# Design review: a minibinder for a Nocardia MORN repeat variant

The target is a MORN repeat variant from Nocardia.

Target sequence: MKRIDLTVDAVSYADDQRLEHDGEPFTGEVVEQVGGQLVSQQFYVDGIAHGPEREWWADGGRKAEGEMRHGMPVGVHRFWHRNGQLAEEREFDDAGRMIRRRKWDENGDPVEIAAGRRARRGI

Starting binder: MKPISRREADFLLNRARRLVDARGPDAEELYELFRSIVQNLVAAGSGSESFFQRLFRAFRRLIVSLR

Modelled complex:
């Protein structure tokens, strides 16, 4: 599987909105680093997000995990506070629509959520 | 010159958010400035894909230079 590191590699979007590298729709792993620490990882098939998505804090602790399918989020996407406490869960149906969202503060106490909006990819 | 798409702008903004989150709160003002510039130019229909790529590289360089 090919790997792009956005720290040193360039990408663009084609007119059909596929992610491209070297003029072609990209299939493989896309990562980014800050100071040598991996901070994001995404996977693409033919320039469309497909597979795991992960993010990390600067200290290497997990920040976000989820899955994309055909450019849409599916399943449960999870987010963590810097202290490792679960911060948020977003649940998506097979059409990429968010059907549940729950949040917790840094102490693990539930937080009331404002009226929902369309789900966002990644963070 | 090809104008930036909404998807490309969102891709750059998401990357910017991740870089600032990785650097910590000292970089928050730089994120807000970058987001404002990108969103205002996109709303005005101004700026090419290559302009926004150069803008992002400058932003990244500033984030890396923070102490």
């Amino acid at each position: 599987m090919k790997r792009i590191d956005l720290t040193v590699d360039a990408v663009s979007y084609a007119d059909d909105q596929r992610l491209e590298h070297d003029g072609e729709p990209f299939t493989g792993e896309v990562v980014e680093q800050v100071g040598g620490q991996l901070v994001s990882q995404q996977f693409y098939v033919d320039g469309i997000a497909h597979g795991p998505e992960r993010e990390w804090w600067a200290d290497g602790g997990r920040k976000a995990e989820g899955e994309m399918r055909h450019g849409m989020p599916v399943g449960v996407h999870r987010f963590w506070h810097r202290n490792g406490q679960l911060a948020e869960e977003r649940e998506f149906d097979d059409a990429g629509r968010m059907i549940r969202r729950r949040k917790w503060d840094e102490n693990g106490d539930p937080v009331e959520i404002a009226a929902g909006r369309r789900a966002r990819r990644g963070i | 010159m090809k104008p930036i798409s909404r998807r490309e702008a969102d891709f750059l903004l998401n990357r910017a958010r991740r870089l600032v989150d990785a650097r910590g709160p000292d970089a928050e003002e730089l994120y807000e400035l970058f987001r404002s510039i990108v969103q205002n130019l996109v709303a005005a229909g101004s700026g090419s894909e290559s302009f926004f790529q150069r803008l992002f590289r400058a932003f990244r360089r500033l984030i890396v230079s923070l102490r």

All structures and binding effects described here come from computation, not experiment.

## Step 1: Arg7Asp/Arg15Lys/Arg18Glu

Predicted affinity decreases with Arg7Asp/Arg15Lys/Arg18Glu. In the starting binder's first helix, Arg7 contacts target Tyr13 and Gln17, while Arg15 and Arg18 form salt bridges to target Glu32 and Glu55, respectively. The variant cannot be placed reliably. Disrupted charge pairing is plausible, but no single replacement can be blamed. The starting design remains the template.

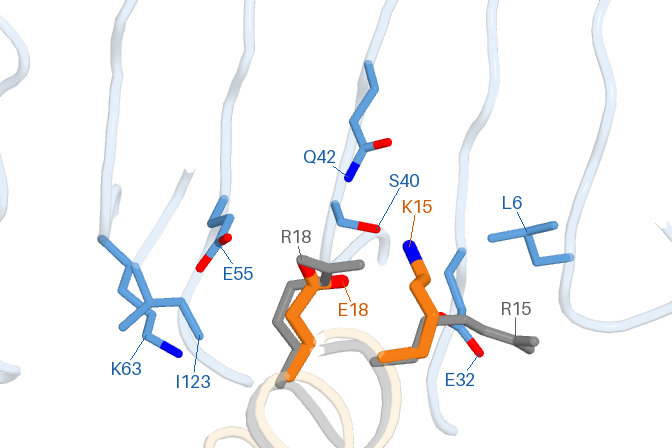
Arg18Glu and Arg15Lys overlaid on the template's pose near target Leu6, Glu32 and Glu55, with old side chains gray, new ones orange and target residues blue. Each close-up shows one of several predicted models, with close polar atoms joined by dashes; a bond that most other predictions lack is treated as absent in the text.

## Step 2: Arg23Leu

Arg23Leu leaves computed binding about level and is not kept. In helix 1, arginine grazes target Val34; leucine also brushes target Ala58 and Arg82, apparently too lightly to help. Binder Arg18 also loses its salt bridge to target Glu55.

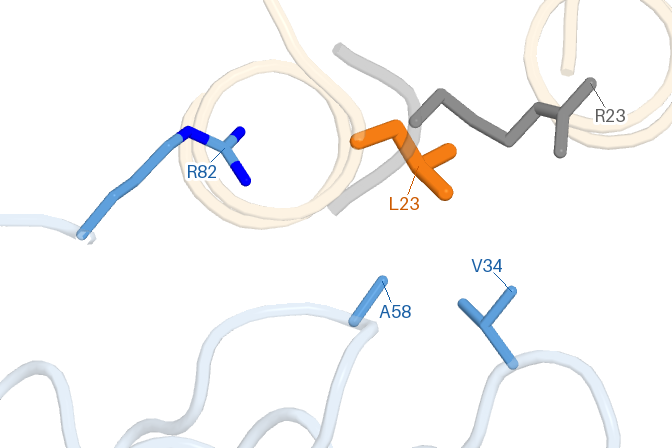
Arg23Leu beside target Val34, Ala58 and Arg82.

## Step 3: Arg15Ala

Arg15Ala underperforms in silico and is dropped. Arginine lies against target Leu6, hydrogen-bonds to its backbone and pairs with target Glu32. A methyl group can supply neither polar interaction, which may explain why the variant has no dependable placement.

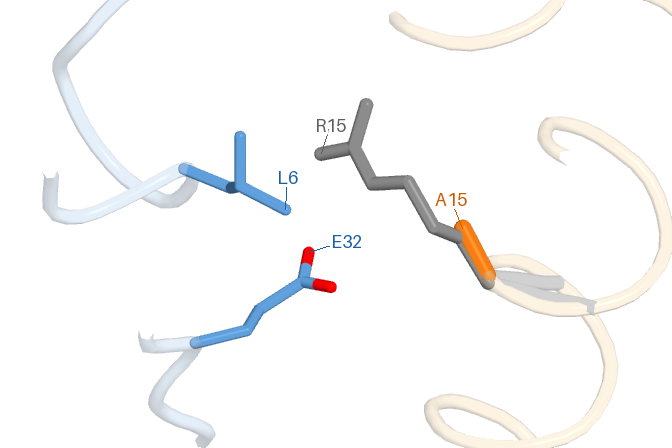
Arg15Ala overlaid on the template's pose near target Leu6 and Glu32.

## Step 4: Arg7Ala

Predicted affinity is essentially unchanged by Arg7Ala, so the template stays. Alanine still rests against target Tyr13 and Gln17, although the hydrogen bond to the Gln17 backbone disappears, as does binder Glu8's to the Tyr13 backbone. The long, charged side chain appears dispensable.

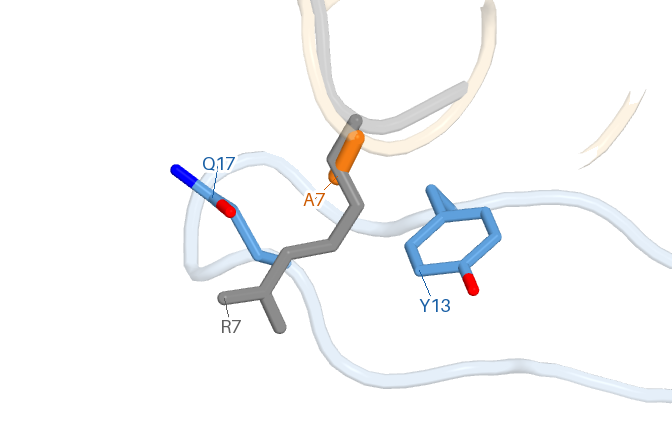
Arg7Ala beside target Tyr13 and Gln17.

## Step 5: Val64Glu

Computed binding goes up with Val64Glu, which enters the template. Neither residue at this helix 3 position touches the target consistently, and binder Glu8 loses its hydrogen bond to the target Tyr13 backbone. The contacts do not explain the gain.

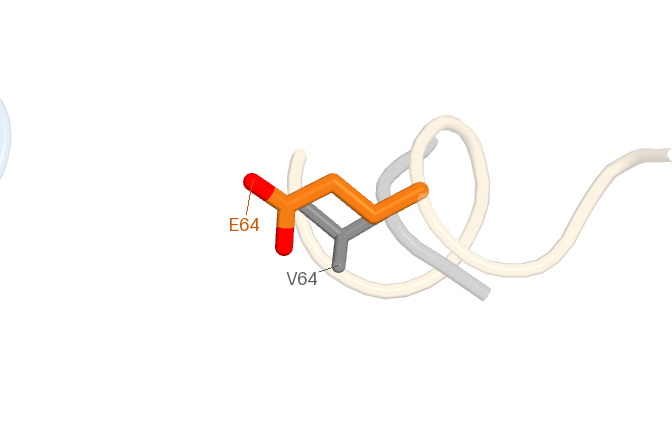
Val64Glu, with no target residue close enough to draw.

## Step 6: Arg7Ala/Leu19Ile

Arg7Ala/Leu19Ile outperforms the template in silico, and both replacements carry forward. Binder position 7 keeps its contacts with target Tyr13 and Gln17. Further along helix 1, Ile19 settles against target Glu32 and Val34, which leucine only skimmed. Since Arg7Ala was neutral on the earlier template, a closer fit of the beta-branched isoleucine is the likelier cause.

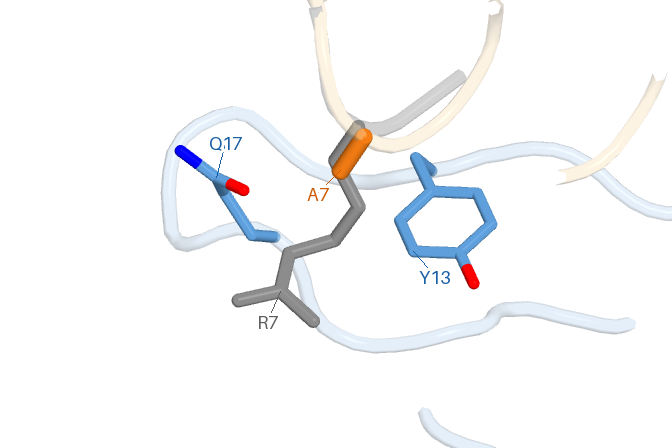
Arg7Ala with target Tyr13 and Gln17.

## Step 7: Phe59Met

Phe59Met makes little difference to predicted affinity and is not adopted. Neither side chain at this helix 3 position has lasting contact with the target, consistent with tolerance of this hydrophobic exchange.

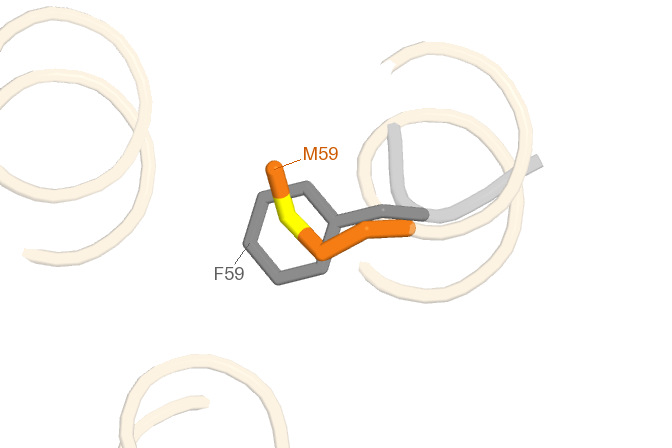
Phe59Met, with no target residue in drawing range.

## Step 8: Phe11Leu/Glu49Gln

The modelled interface deteriorates with Phe11Leu/Glu49Gln, and the template stands. From helix 1, Phe11 covers a hydrophobic patch of target Leu6, Val11, Tyr13 and Leu19; leucine retains only Tyr13. Binder Ala7, Arg18 and Ala22 also lose packing against target Tyr13, Ser40 and Val34, respectively. Position 49 in helix 3 grazes target Ser12 and Tyr13 either way. Losing the broad aromatic ring is therefore the likelier cause, though it is not tested alone.

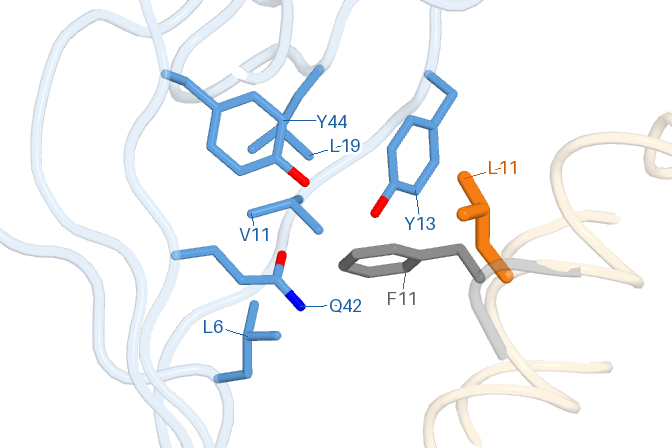
Phe11Leu among target Leu6, Val11, Tyr13 and Leu19.

## Step 9: Phe11Asp/Ala44Ser/Glu64Val

Computed binding goes down sharply with Phe11Asp/Ala44Ser/Glu64Val, which is discarded. No reliable binding arrangement emerges. Aspartate would bring a charge to the hydrophobic patch under binder Phe11, probably at considerable cost. However, Glu64Val also undoes an earlier gain, and the effect of replacing Ala44, a helix 2 residue without steady target contact, cannot be separated.

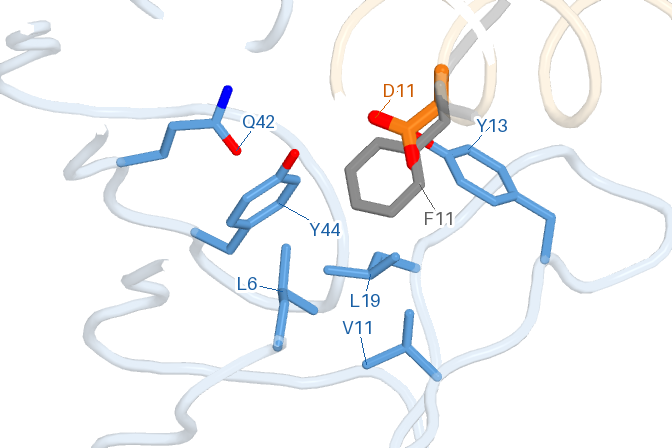
Phe11Asp overlaid on the template's pose near target Leu6, Val11, Tyr13 and Leu19.

## Step 10: Arg15Glu

Arg15Glu is predicted to weaken binding greatly and is rejected. The variant's placement is uncertain, but glutamate would face the like charge of target Glu32 and could not donate arginine's hydrogen bond to the target Leu6 backbone. Added repulsion may be why it fares worse than alanine did.

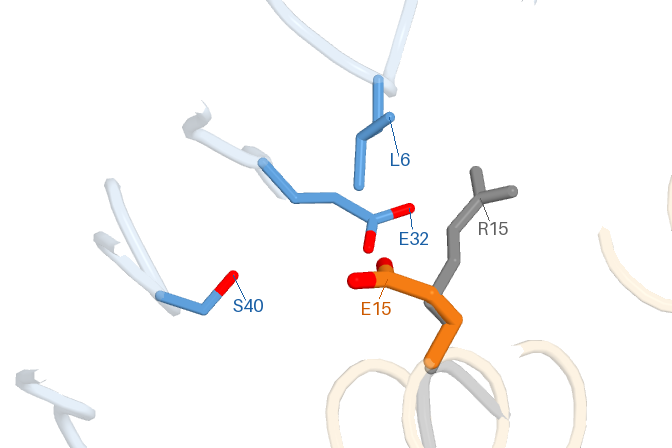
Arg15Glu overlaid on the template's pose near target Leu6, Glu32 and Ser40.

## Step 11: Arg23Val/Gln53Lys/Ile63Val

Predicted affinity increases substantially with Arg23Val/Gln53Lys/Ile63Val, which becomes the template. Val23 lightly touches target Val34, where the preceding template's arginine has no persistent contact. In helix 3, Lys53 preserves glutamine's hydrogen bond to the target Val11 backbone, and position 63 remains without steady contact. These small differences neither explain so large a gain nor single out one replacement.

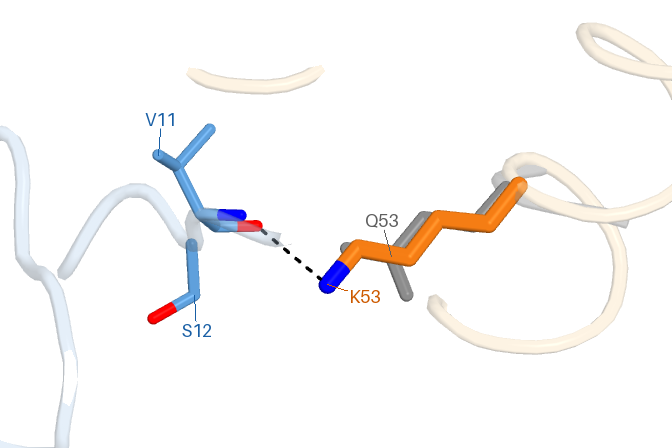
Gln53Lys beside target Val11 and Ser12.

## Step 12: Arg18Glu

With Arg18Glu alone, computed binding goes down steeply, and the template is retained. Arginine lies against target Ser40 and Glu55 and forms a salt bridge with the latter. The variant cannot be positioned with confidence, plausibly because two carboxylates would now face each other.

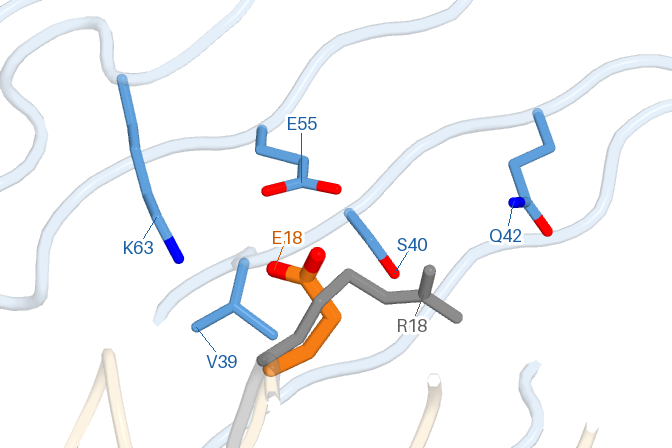
Arg18Glu overlaid on the template's pose near target Ser40, Glu55 and Lys63.

## Step 13: Ala7Asn/Arg18Ser/Lys53Arg

Ala7Asn/Arg18Ser/Lys53Arg underperforms by a wide margin in silico and is set aside. Asn7 keeps target Tyr13 but loses Gln17. Ser18 only brushes target Glu55 and Lys63, giving up the salt bridge and the packing against target Ser40. Arg53 skims target Val11 without lysine's hydrogen bond. All three binder positions lose something, so each may contribute.

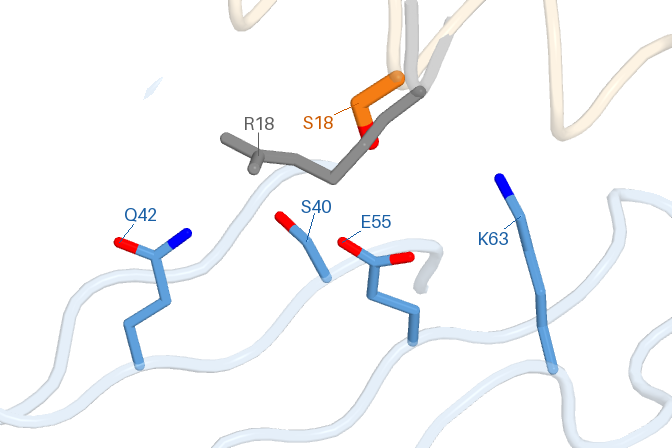
Arg18Ser beside target Ser40, Gln42, Glu55 and Lys63.

## Step 14: Asn14Arg

Asn14Arg is predicted to strengthen binding and joins the template. Neither residue at this helix 1 position holds a steady target contact, while binder Phe11 and Ile19 lose packing against target Val11 and Glu32, respectively. The contacts leave this improvement unexplained.

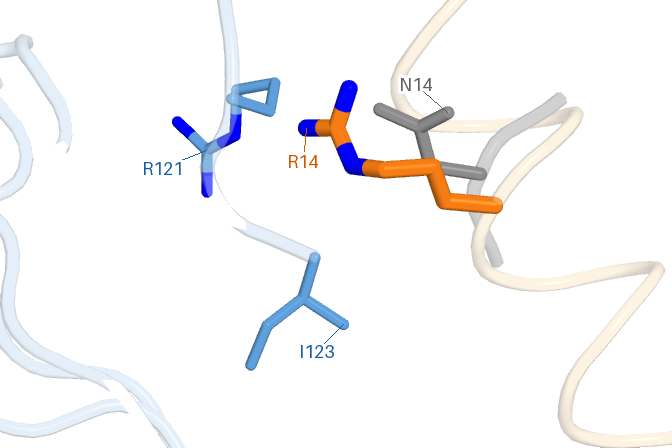
Asn14Arg with target Arg121 and Ile123.

## Step 15: Arg18Glu/Arg60Asn

Predicted affinity decreases markedly with Arg18Glu/Arg60Asn, so neither replacement is kept. In the template, Arg18 pairs with target Glu55, while Arg60 in helix 3 pairs with target Glu32 and hydrogen-bonds to the target Gln33 backbone. The variant has no trustworthy placement. Because Arg18Glu is already very damaging alone, the cost of Arg60Asn remains unknown.

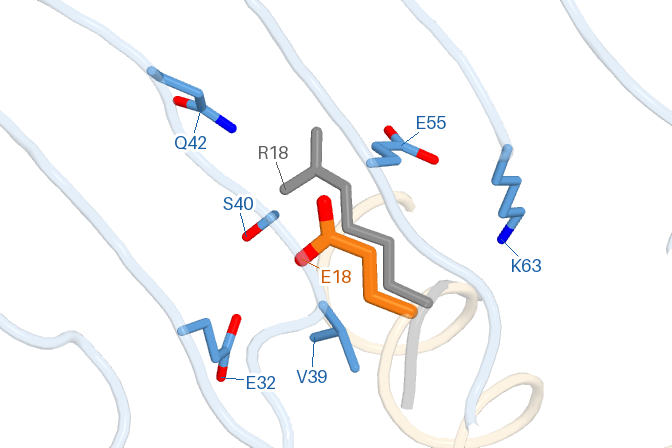
Arg18Glu overlaid on the template's pose near target Glu32, Ser40 and Glu55.

## Step 16: Ala22Leu

The modelled interface deteriorates severely with Ala22Leu, and alanine stays. From helix 1, alanine sits against target Val34; leucine also reaches target Val39 and Ala58. Yet binder Lys2 loses its hydrogen bond to the target Tyr13 backbone, and binder Arg18 its packing against target Ser40. The extra bulk may shift the helix, trading local contact for a poorer overall fit.

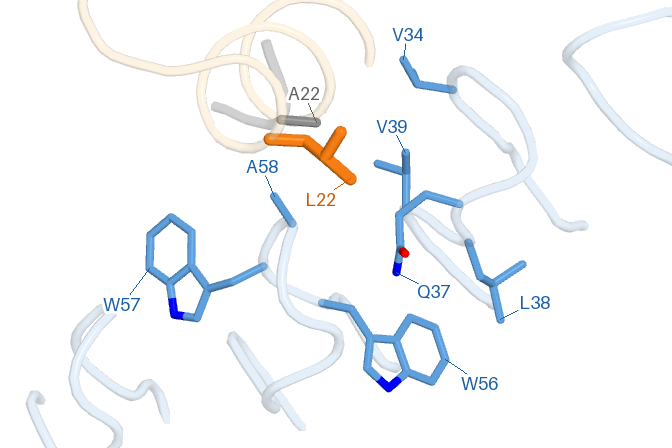
Ala22Leu among target Val34, Val39 and Ala58.

## Step 17: Asp21Tyr

Asp21Tyr is predicted to weaken binding considerably and is not carried forward. In helix 1, Asp21 rests against target Trp57 and Lys63, forms a salt bridge with that lysine, and hydrogen-bonds through its own backbone to target Arg82. Tyrosine removes the charge and adds bulk, either of which could explain why the variant cannot be placed reliably.

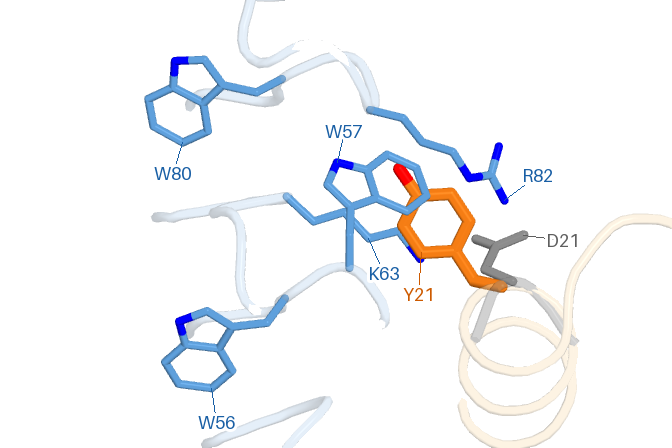
Asp21Tyr overlaid on the template's pose near target Trp57, Lys63 and Arg82.

## Final design: Arg7Ala/Asn14Arg/Leu19Ile/Arg23Val/Gln53Lys/Ile63Val/Val64Glu

The best design is the template from step 14. It far outperforms the starting binder in silico, and its interface is predicted with confidence.

Final binder: MKPISRAEADFLLRRARRIVDAVGPDAEELYELFRSIVQNLVAAGSGSESFFKRLFRAFRRLVESLR

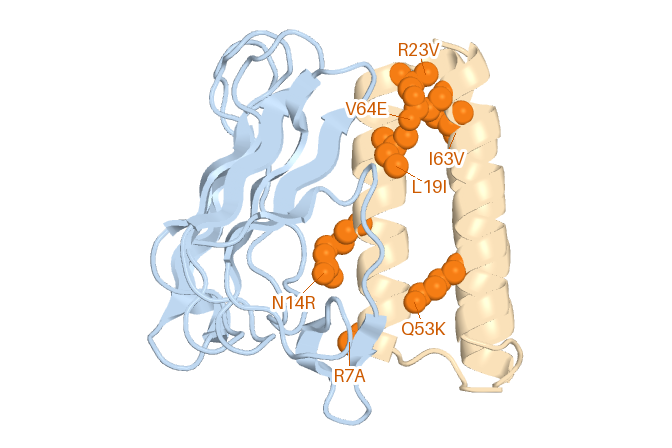
The final complex, with the target pale blue, the binder pale orange and side chains that differ from the start as orange spheres.

## What the predictions favor

Helix 1 carries most of the modelled interface. The predictions favor binder Arg15 facing target Glu32, Arg18 facing target Glu55, and Asp21 facing target Lys63, each supported by a single replacement. They also favor a small residue, alanine, at binder position 22. Evidence from combined replacements suggests an aromatic ring at 11, against target Leu6 and Tyr13, and isoleucine at 19, against target Val34. Alanine suffices at 7.

Binder Lys2, Lys53 and Arg60 add hydrogen bonds to the target backbone at Tyr13, Val11 and Gln33, respectively, and Arg60 also pairs with target Glu32, though none is tested alone. Binder Arg14, Glu64 and the Val23/Lys53/Val63 combination are worth keeping for their predicted gains, even without an explanation from contacts.

The predictions argue against acidic residues at binder positions 15 and 18, alanine at 15, tyrosine at 21 and, less certainly, leucine or aspartate at 11. They also disfavor leucine's bulk at 22, even though it touches more of the target.